# Nanobody mutants against an Oceanobacillus DUF2922 protein

The target is a DUF2922 domain-containing protein from Oceanobacillus, possibly just one domain of it.

Target sequence: MKITYSILYKNGHEDIVVQPLNDDNFKRIQKINGVIQTSIENNLDGRVTIGDESTDVKTIRLSEVARVHYQFSEE

Starting nanobody, numbered sequentially along the chain: QVQLQESGGGLVQAGGSLRLSCAASGTTFLILAKGWYRQAPGKERELVASIFSSGSTNYADSVKGRFTISRDNAKNTVYLQMNSLKPEDTAVYYCAVQRIVNPPSLEYRTYWGQGTQVTVSS

A model of the two together, with the target as the first chain:
């Protein structure tokens, strides 16, 4: 299972980040998604790091984000 | 919604073996985990074994080395192989699945089967 984040920034740029989802990272990703939702809802300067931790990650400044799109896939 | 049907319970002598099966039907995508729980009379329901979408497994200490959880994703079925059964294993065994119901927050709901009785006689 994986989450594909499509992140639209307030300046119009977009990132696409693939996050693996498994039993080892489930609780961490749940907290990250909670930080994303809280920071966008309350216009807070939160930060999250998402992606494949061994090969490709992005640290996102949430005060610069206009929208996050979540897509789930089984494999 | 997810419907679960357990099978394979029964009466067995101590030292014997049973294999439980749980067939899932309905909405079977976004399943985070599948598992077996048991409840003996007068006790709370306890986790016996779980298997995550990644394939990793977790076991209660009391069953490690004796019980094995496995799955067949093509059949939407999860199994519990129970070896070296003891009278203490006597319980109603429940299949459960955890399905993500709010994808952004990763909120999940647990769906339960009706249970199957396992009785281990000495």
């Amino acid at each position: 299972m994986k989450i594909t984040y499509s992140i639209l920034y307030k300046n119009g740029h977009e990132d696409i980040v693939v996050q693996p989802l498994n039993d080892d990272n489930f609780k961490r990703i749940q907290k990250i998604n909670g930080v994303i939702q809280t920071s966008i809802e309350n216009n807070l300067d939160g930060r999250v790091t998402i992606g494949d931790e061994s090969t490709d990650v992005k640290t996102i400044r949430l005060s610069e984000v206009a929208r996050v799109h979540y897509q789930f896939s089984e494999e | 919604q997810v419907q679960l049907q357990e099978s394979g319970g029964g009466l067995v002598q101590a030292g014997g073996s049973l294999r439980l099966s749980c067939a899932a039907s309905g909405t079977t995508f976004l399943i985070l985990a599948k598992g077996w729980y048991r409840q003996a009379p007068g006790k709370e329901r306890e986790l016996v074994a779980s298997i995550f979408s990644s394939g990793s497994t977790n076991y209660a200490d009391s069953v490690k080395g004796r019980f094995t959880i496995s799955r067949d994703n093509a059949k939407n079925t999860v199994y519990l192989q129970m070896n070296s059964l003891k009278p203490e294993d006597t319980a109603v065994y429940y299949c459960a699945v955890q399905r993500i119901v709010n994808p952004p927050s990763l909120e999940y709901r647990t769906y339960w089967g009706q249970g199957t009785q396992v009785t281990v006689s000495s």

All structures and effects described here come from computation, and none has been measured in an experiment.

## What do P104G and L106F do?

Together they are predicted to impair binding severely. In the starting binder's CDR3, P104 touches target Y70 and hydrogen-bonds through its backbone to N33, while L106 nestles among target L21, F26, I29, Q30 and F72. The mutant cannot be placed reliably on the target, so its contacts are unknown. Glycine may loosen the loop, or phenylalanine may crowd the site.

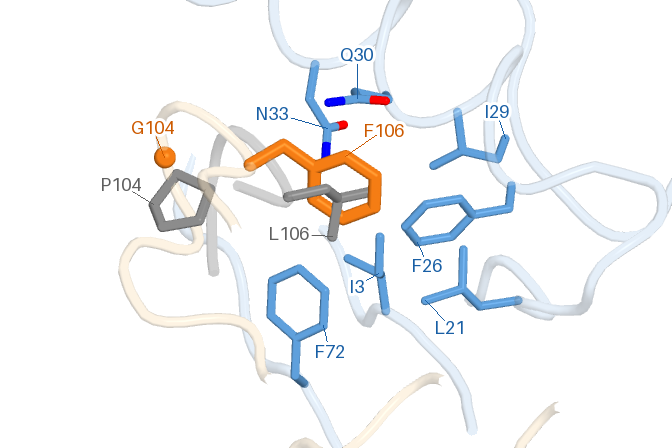
L106F and P104G near target F26, N33 and F72, with old side chains gray, new ones orange and target residues blue. The close-ups each come from a single predicted structure, whose polar contacts are dashed; the text follows the consensus of the predictions, so the two can differ.

## How does I31Y with L106G fare?

This mutant is a far poorer predicted binder, again with no trustworthy placement. Binder I31, in CDR1, only grazes target M1 and E74, whereas L106 fills a largely hydrophobic patch. Removing that leucine side chain is the likelier cause, though the two changes are not separated.

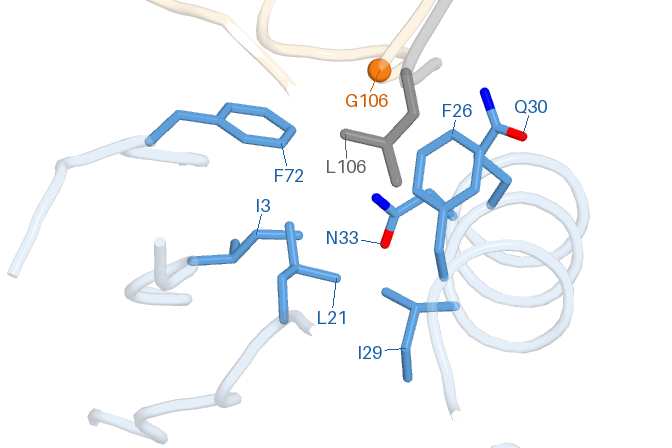
L106G with target L21, F26, I29 and F72.

## What comes of F29S and P103F?

The pair is predicted to improve binding and becomes the incumbent. Binder position 29, in CDR1, just brushes target E74 before and after. In CDR3, F103 keeps the proline's contact with target F72, plausibly offering it a broader, aromatic surface. Binder P104 also reaches target Q37, and L106 reaches I3, although S54 loses a hydrogen bond to target D23. Neither change can take the credit alone.

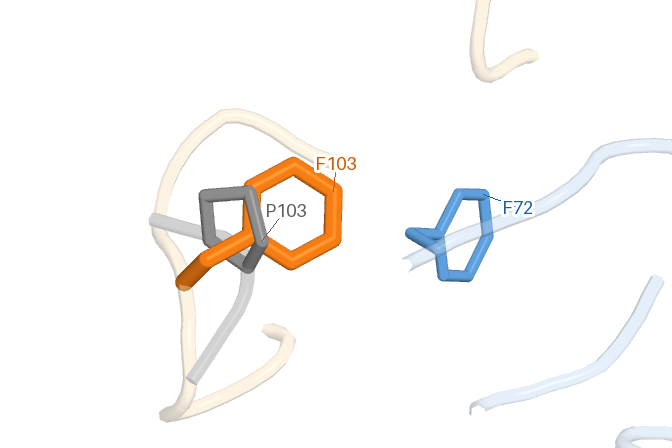
P103F beside target F72.

## And F103P with P104S?

The predicted effect is strongly deleterious. The restored proline at binder position 103 still meets target F72. S104 keeps the backbone bond to target N33 and the contact with Y70, but loses Q37. Giving up both the aromatic ring at 103 and the rigid ring at 104 may leave CDR3 less well fitted.

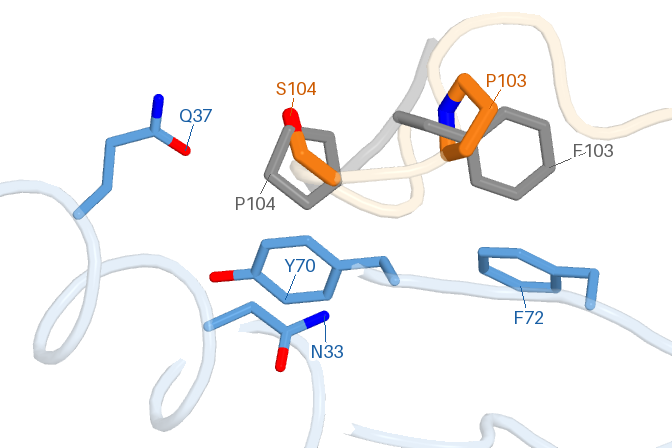
P104S and F103P with target N33, Q37, Y70 and F72.

## What does L30Y do in CDR1?

L30Y gives a better predicted binder and is carried forward. The leucine touches target F72 and makes a backbone hydrogen bond to E74. Tyrosine keeps both, spreads onto target M1, S73 and E74, and hydrogen-bonds to the backbone of F72. A large ring tipped with a hydroxyl seems well suited to this site, where nonpolar surface adjoins available backbone groups.

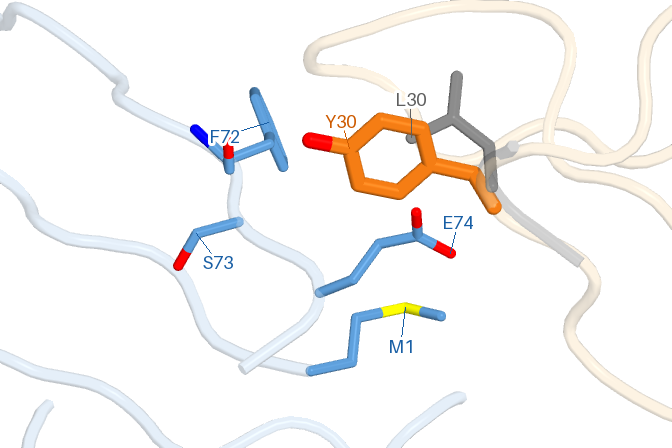
L30Y with target M1, F72, S73 and E74.

## How do Y30Q and S105F compare?

Binding is predicted to be greatly impaired. Binder Q30 retains only the contacts that leucine had, giving up the tyrosine's wider reach and extra hydrogen bond. In CDR3, F105 leans on target Q37, which the serine only skimmed, but binder P104 and L106 both lose target F72. Binder F103 gains neighbours, apparently without compensating.

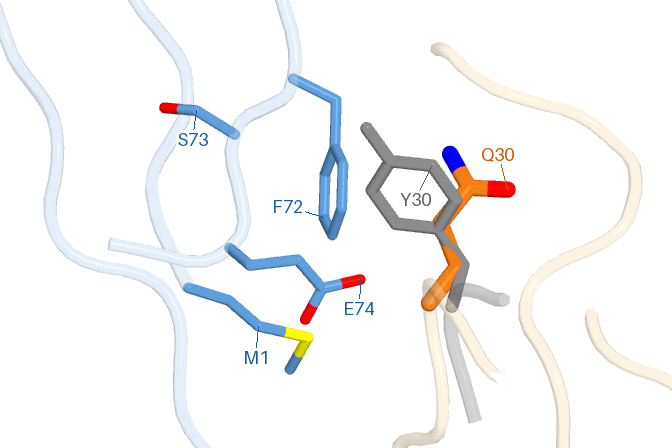
Y30Q with target M1, F72, S73 and E74.

## What about S105R and E107S?

These CDR3 changes are predicted to be beneficial, and the mutant takes over as incumbent. Where serine hardly reached the target, R105 lies along target Q37 and forms a salt bridge with E41 on the same helix. Binder position 107 stays peripheral, near target Q30. In CDR2, binder S53 gains hydrogen bonds to target D23. The new charge pair is an appealing explanation, but removing a glutamate near an acidic target may also help.

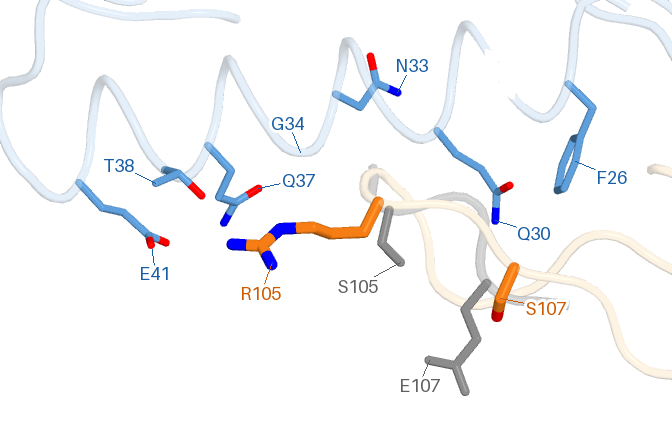
S105R and E107S with target Q30, Q37 and E41.

## Does L32M make a difference?

It is predicted to be neutral, so the incumbent keeps its leucine. This CDR1 residue touches target N22, D23 and F26, and methionine trades F26 for L21. Binder S53 and S54 lose hydrogen bonds to target D23 at little apparent cost. A similarly sized hydrophobic side chain seems to serve about as well here.

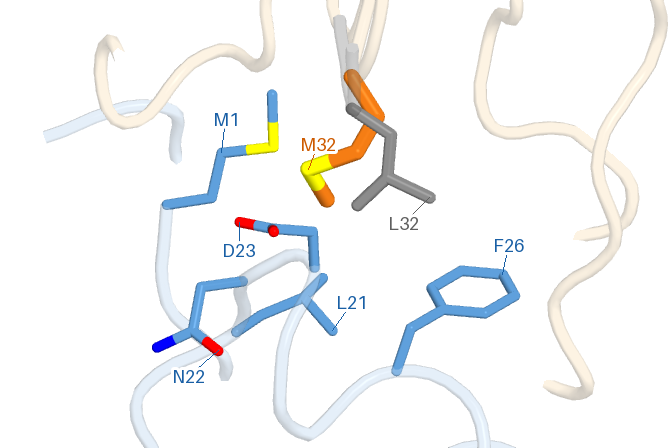
L32M with target L21, N22, D23 and F26.

## What happens with R105W?

The mutant is a poorer predicted binder. Tryptophan rests against target G34 and Q37 but cannot make the salt bridge to E41, and binder P104 loses target Y70. This single change suggests that arginine's charge is worth more here than extra bulk along the helix.

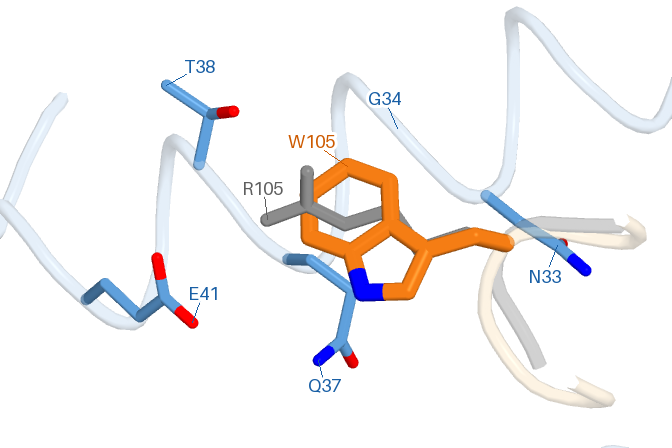
R105W with target G34, Q37 and E41.

## Where do Y30H and I100M lead?

They are predicted to impair binding substantially. The smaller ring of binder H30 keeps target F72 and the backbone bond to E74, but loses the tyrosine's other contacts. In CDR3, I100 touches target M1, L21 and F26, and methionine abandons all three for F72. Either loss could account for the drop.

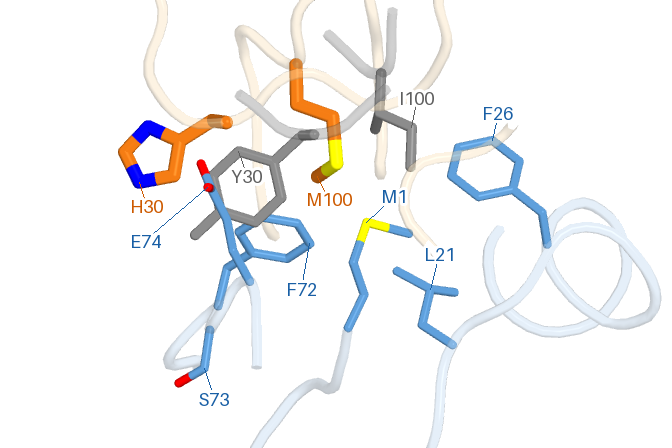
Y30H and I100M with target M1, L21, F26 and F72.

## How does P104H with R105P fare?

This combination is predicted to be highly deleterious. Binder H104 keeps target Y70 and hydrogen-bonds to Q37, but loses F72 and the backbone bond to N33. P105 makes no lasting contact, so the salt bridge to target E41 disappears. Shifting the proline by one position probably reshapes the loop as well.

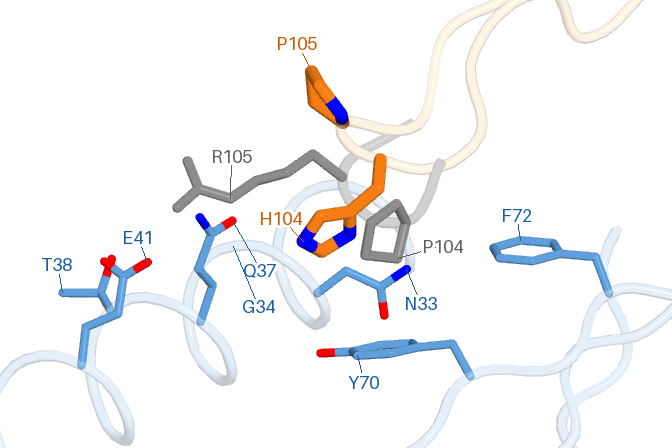
P104H and R105P with target N33, Q37, E41 and Y70.

## What follows from I31V and L32G?

A much poorer predicted binder results. In CDR1, V31 settles against target M1, but G32 has no side chain to cover N22, D23 and F26, and offers only a backbone bond to D23. Binder S54 also loses its bonds to target D23. Since methionine is tolerated at 32, lost hydrophobic bulk is a plausible cause, though I31V may contribute.

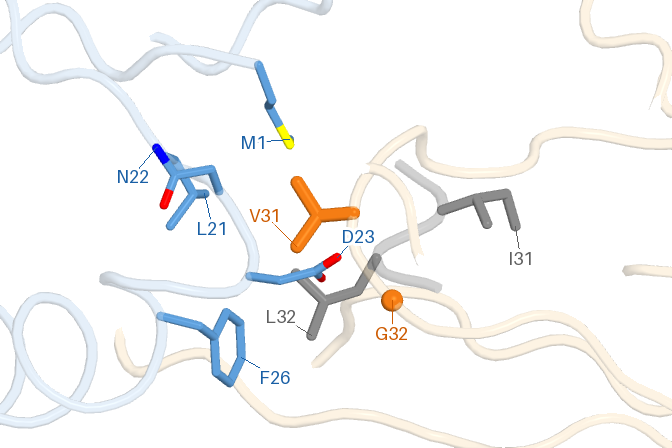
L32G and I31V with target M1, N22, D23 and F26.

## What does P104I do alone?

It is predicted to impair binding sharply. Isoleucine preserves the backbone bond to target N33 and the contact with Y70, exchanging F72 for Q37. Over in CDR1, binder Y30 loses target M1 and its bond to the F72 backbone. Hydrophobicity alone seems insufficient, which points to proline's shape or its restraint on the backbone.

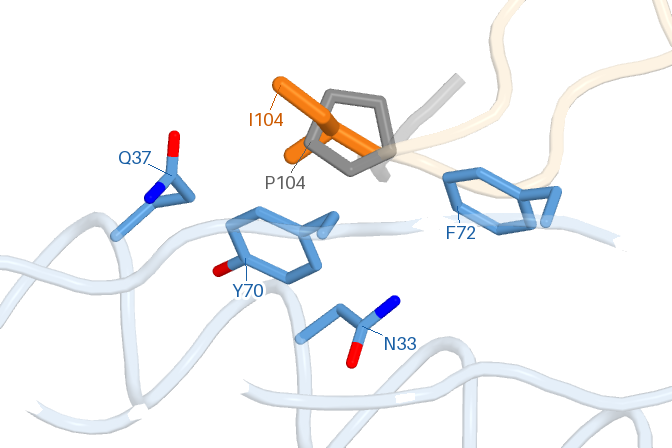
P104I with target N33, Q37, Y70 and F72.

## And P104N?

Asparagine, too, is predicted to be strongly deleterious. Binder N104 makes only glancing contact with target N33 and Y70, losing the backbone bond and F72. With both a polar and a nonpolar replacement faring badly, the proline ring itself appears to matter.

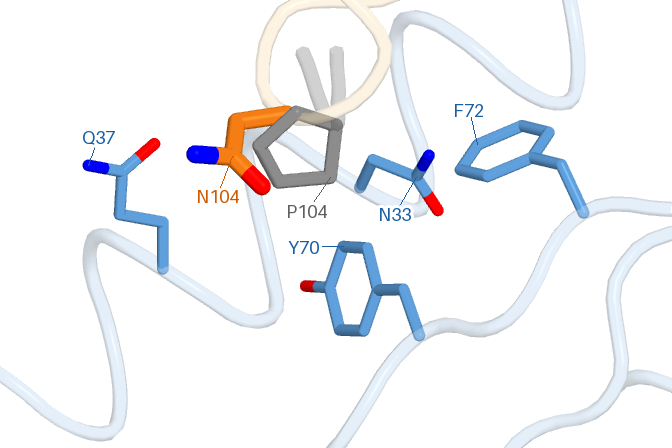
P104N with target N33, Q37, Y70 and F72.

## What is the effect of P104V and S107E?

The mutant is a far poorer predicted binder. Like isoleucine, binder V104 keeps target N33 and Y70 and swaps F72 for Q37, while binder Y30 again sheds contacts. The restored E107 finds no stable partner. The pattern fits the loss of proline, although the added negative charge could share the blame.

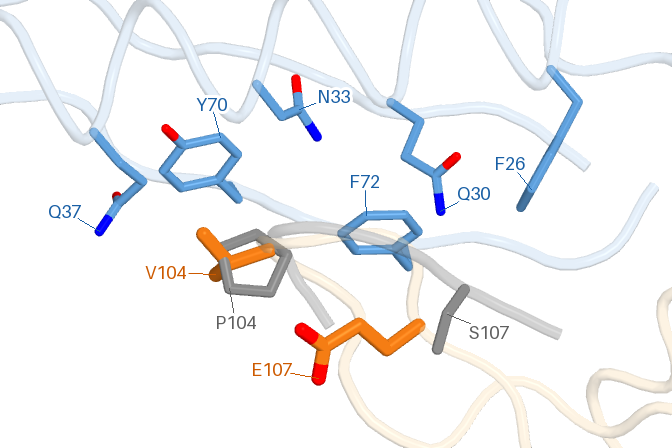
P104V and S107E with target Q30, N33, Q37, Y70 and F72.

## How do F103A and Y108F play out?

Binding is predicted to be badly impaired, and the modelled complex is too uncertain to read contacts from. In the incumbent's CDR3, F103 meets target F72 and Y108 meets target F26. Alanine removes a whole ring and Y108F only a hydroxyl, so F103A is the more obvious, but unproven, suspect.

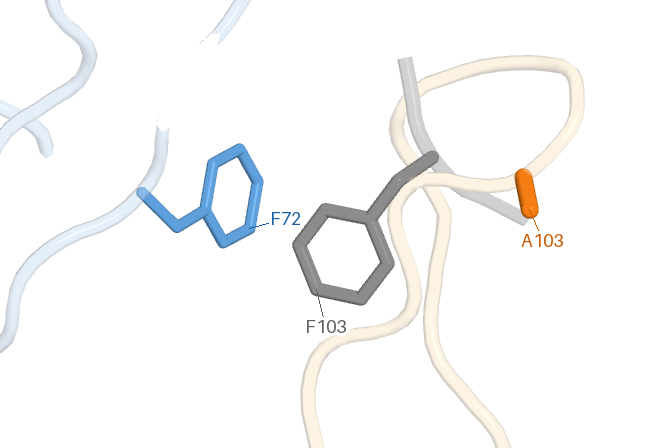
F103A beside target F72.

## What does S53R do in CDR2?

Its predicted effect is severely deleterious. Binder S53 hydrogen-bonds to both the side chain and backbone of target D23. Arginine holds D23 through its own backbone, touches target M1 and forms a salt bridge with E74, while binder I100 loses target L21. These contacts do not readily explain so large a drop, but they show that a new salt bridge is no guarantee of improvement.

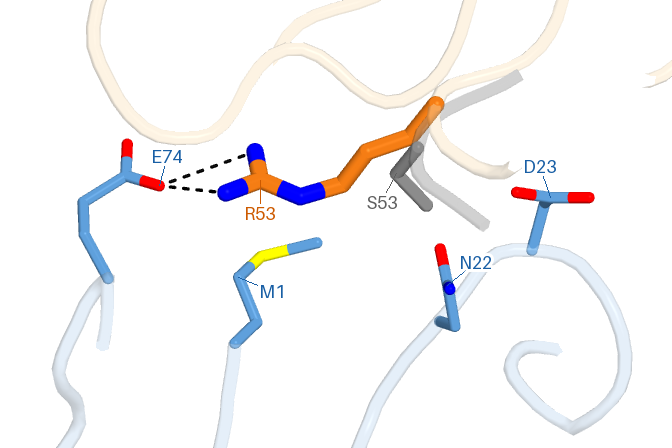
S53R with target M1, D23 and E74.

## What this target wants

The best design carries F29S, L30Y, P103F, S105R and E107S. It is a far better predicted binder than the start, with moderate confidence in its modelled interface.

Its sequence: QVQLQESGGGLVQAGGSLRLSCAASGTTSYILAKGWYRQAPGKERELVASIFSSGSTNYADSVKGRFTISRDNAKNTVYLQMNSLKPEDTAVYYCAVQRIVNFPRLSYRTYWGQGTQVTVSS

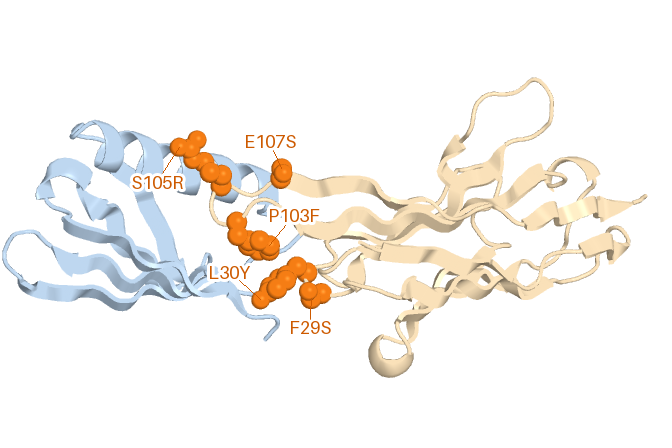
The final complex, with the target pale blue, the binder pale orange and side chains that differ from the start as orange spheres.

The predictions favor a binder that surrounds target F72 and covers the hydrophobic patch at L21 and F26. Tyrosine at binder position 30 supplies both surface and hydrogen bonds at the target's C-terminal end. Proline at 104 is preferred to every replacement tried, and arginine at 105 suits target E41. Phenylalanine at 103, isoleucine at 100 and leucine at 106 also look worth keeping, though they were only varied alongside other changes. Position 32 accepts leucine or methionine, and a small serine at 53 suits target D23.

The predictions argue against replacing P104, shrinking Y30, cutting L32 or L106 down to glycine, trading R105's charge for bulk, or putting arginine at 53.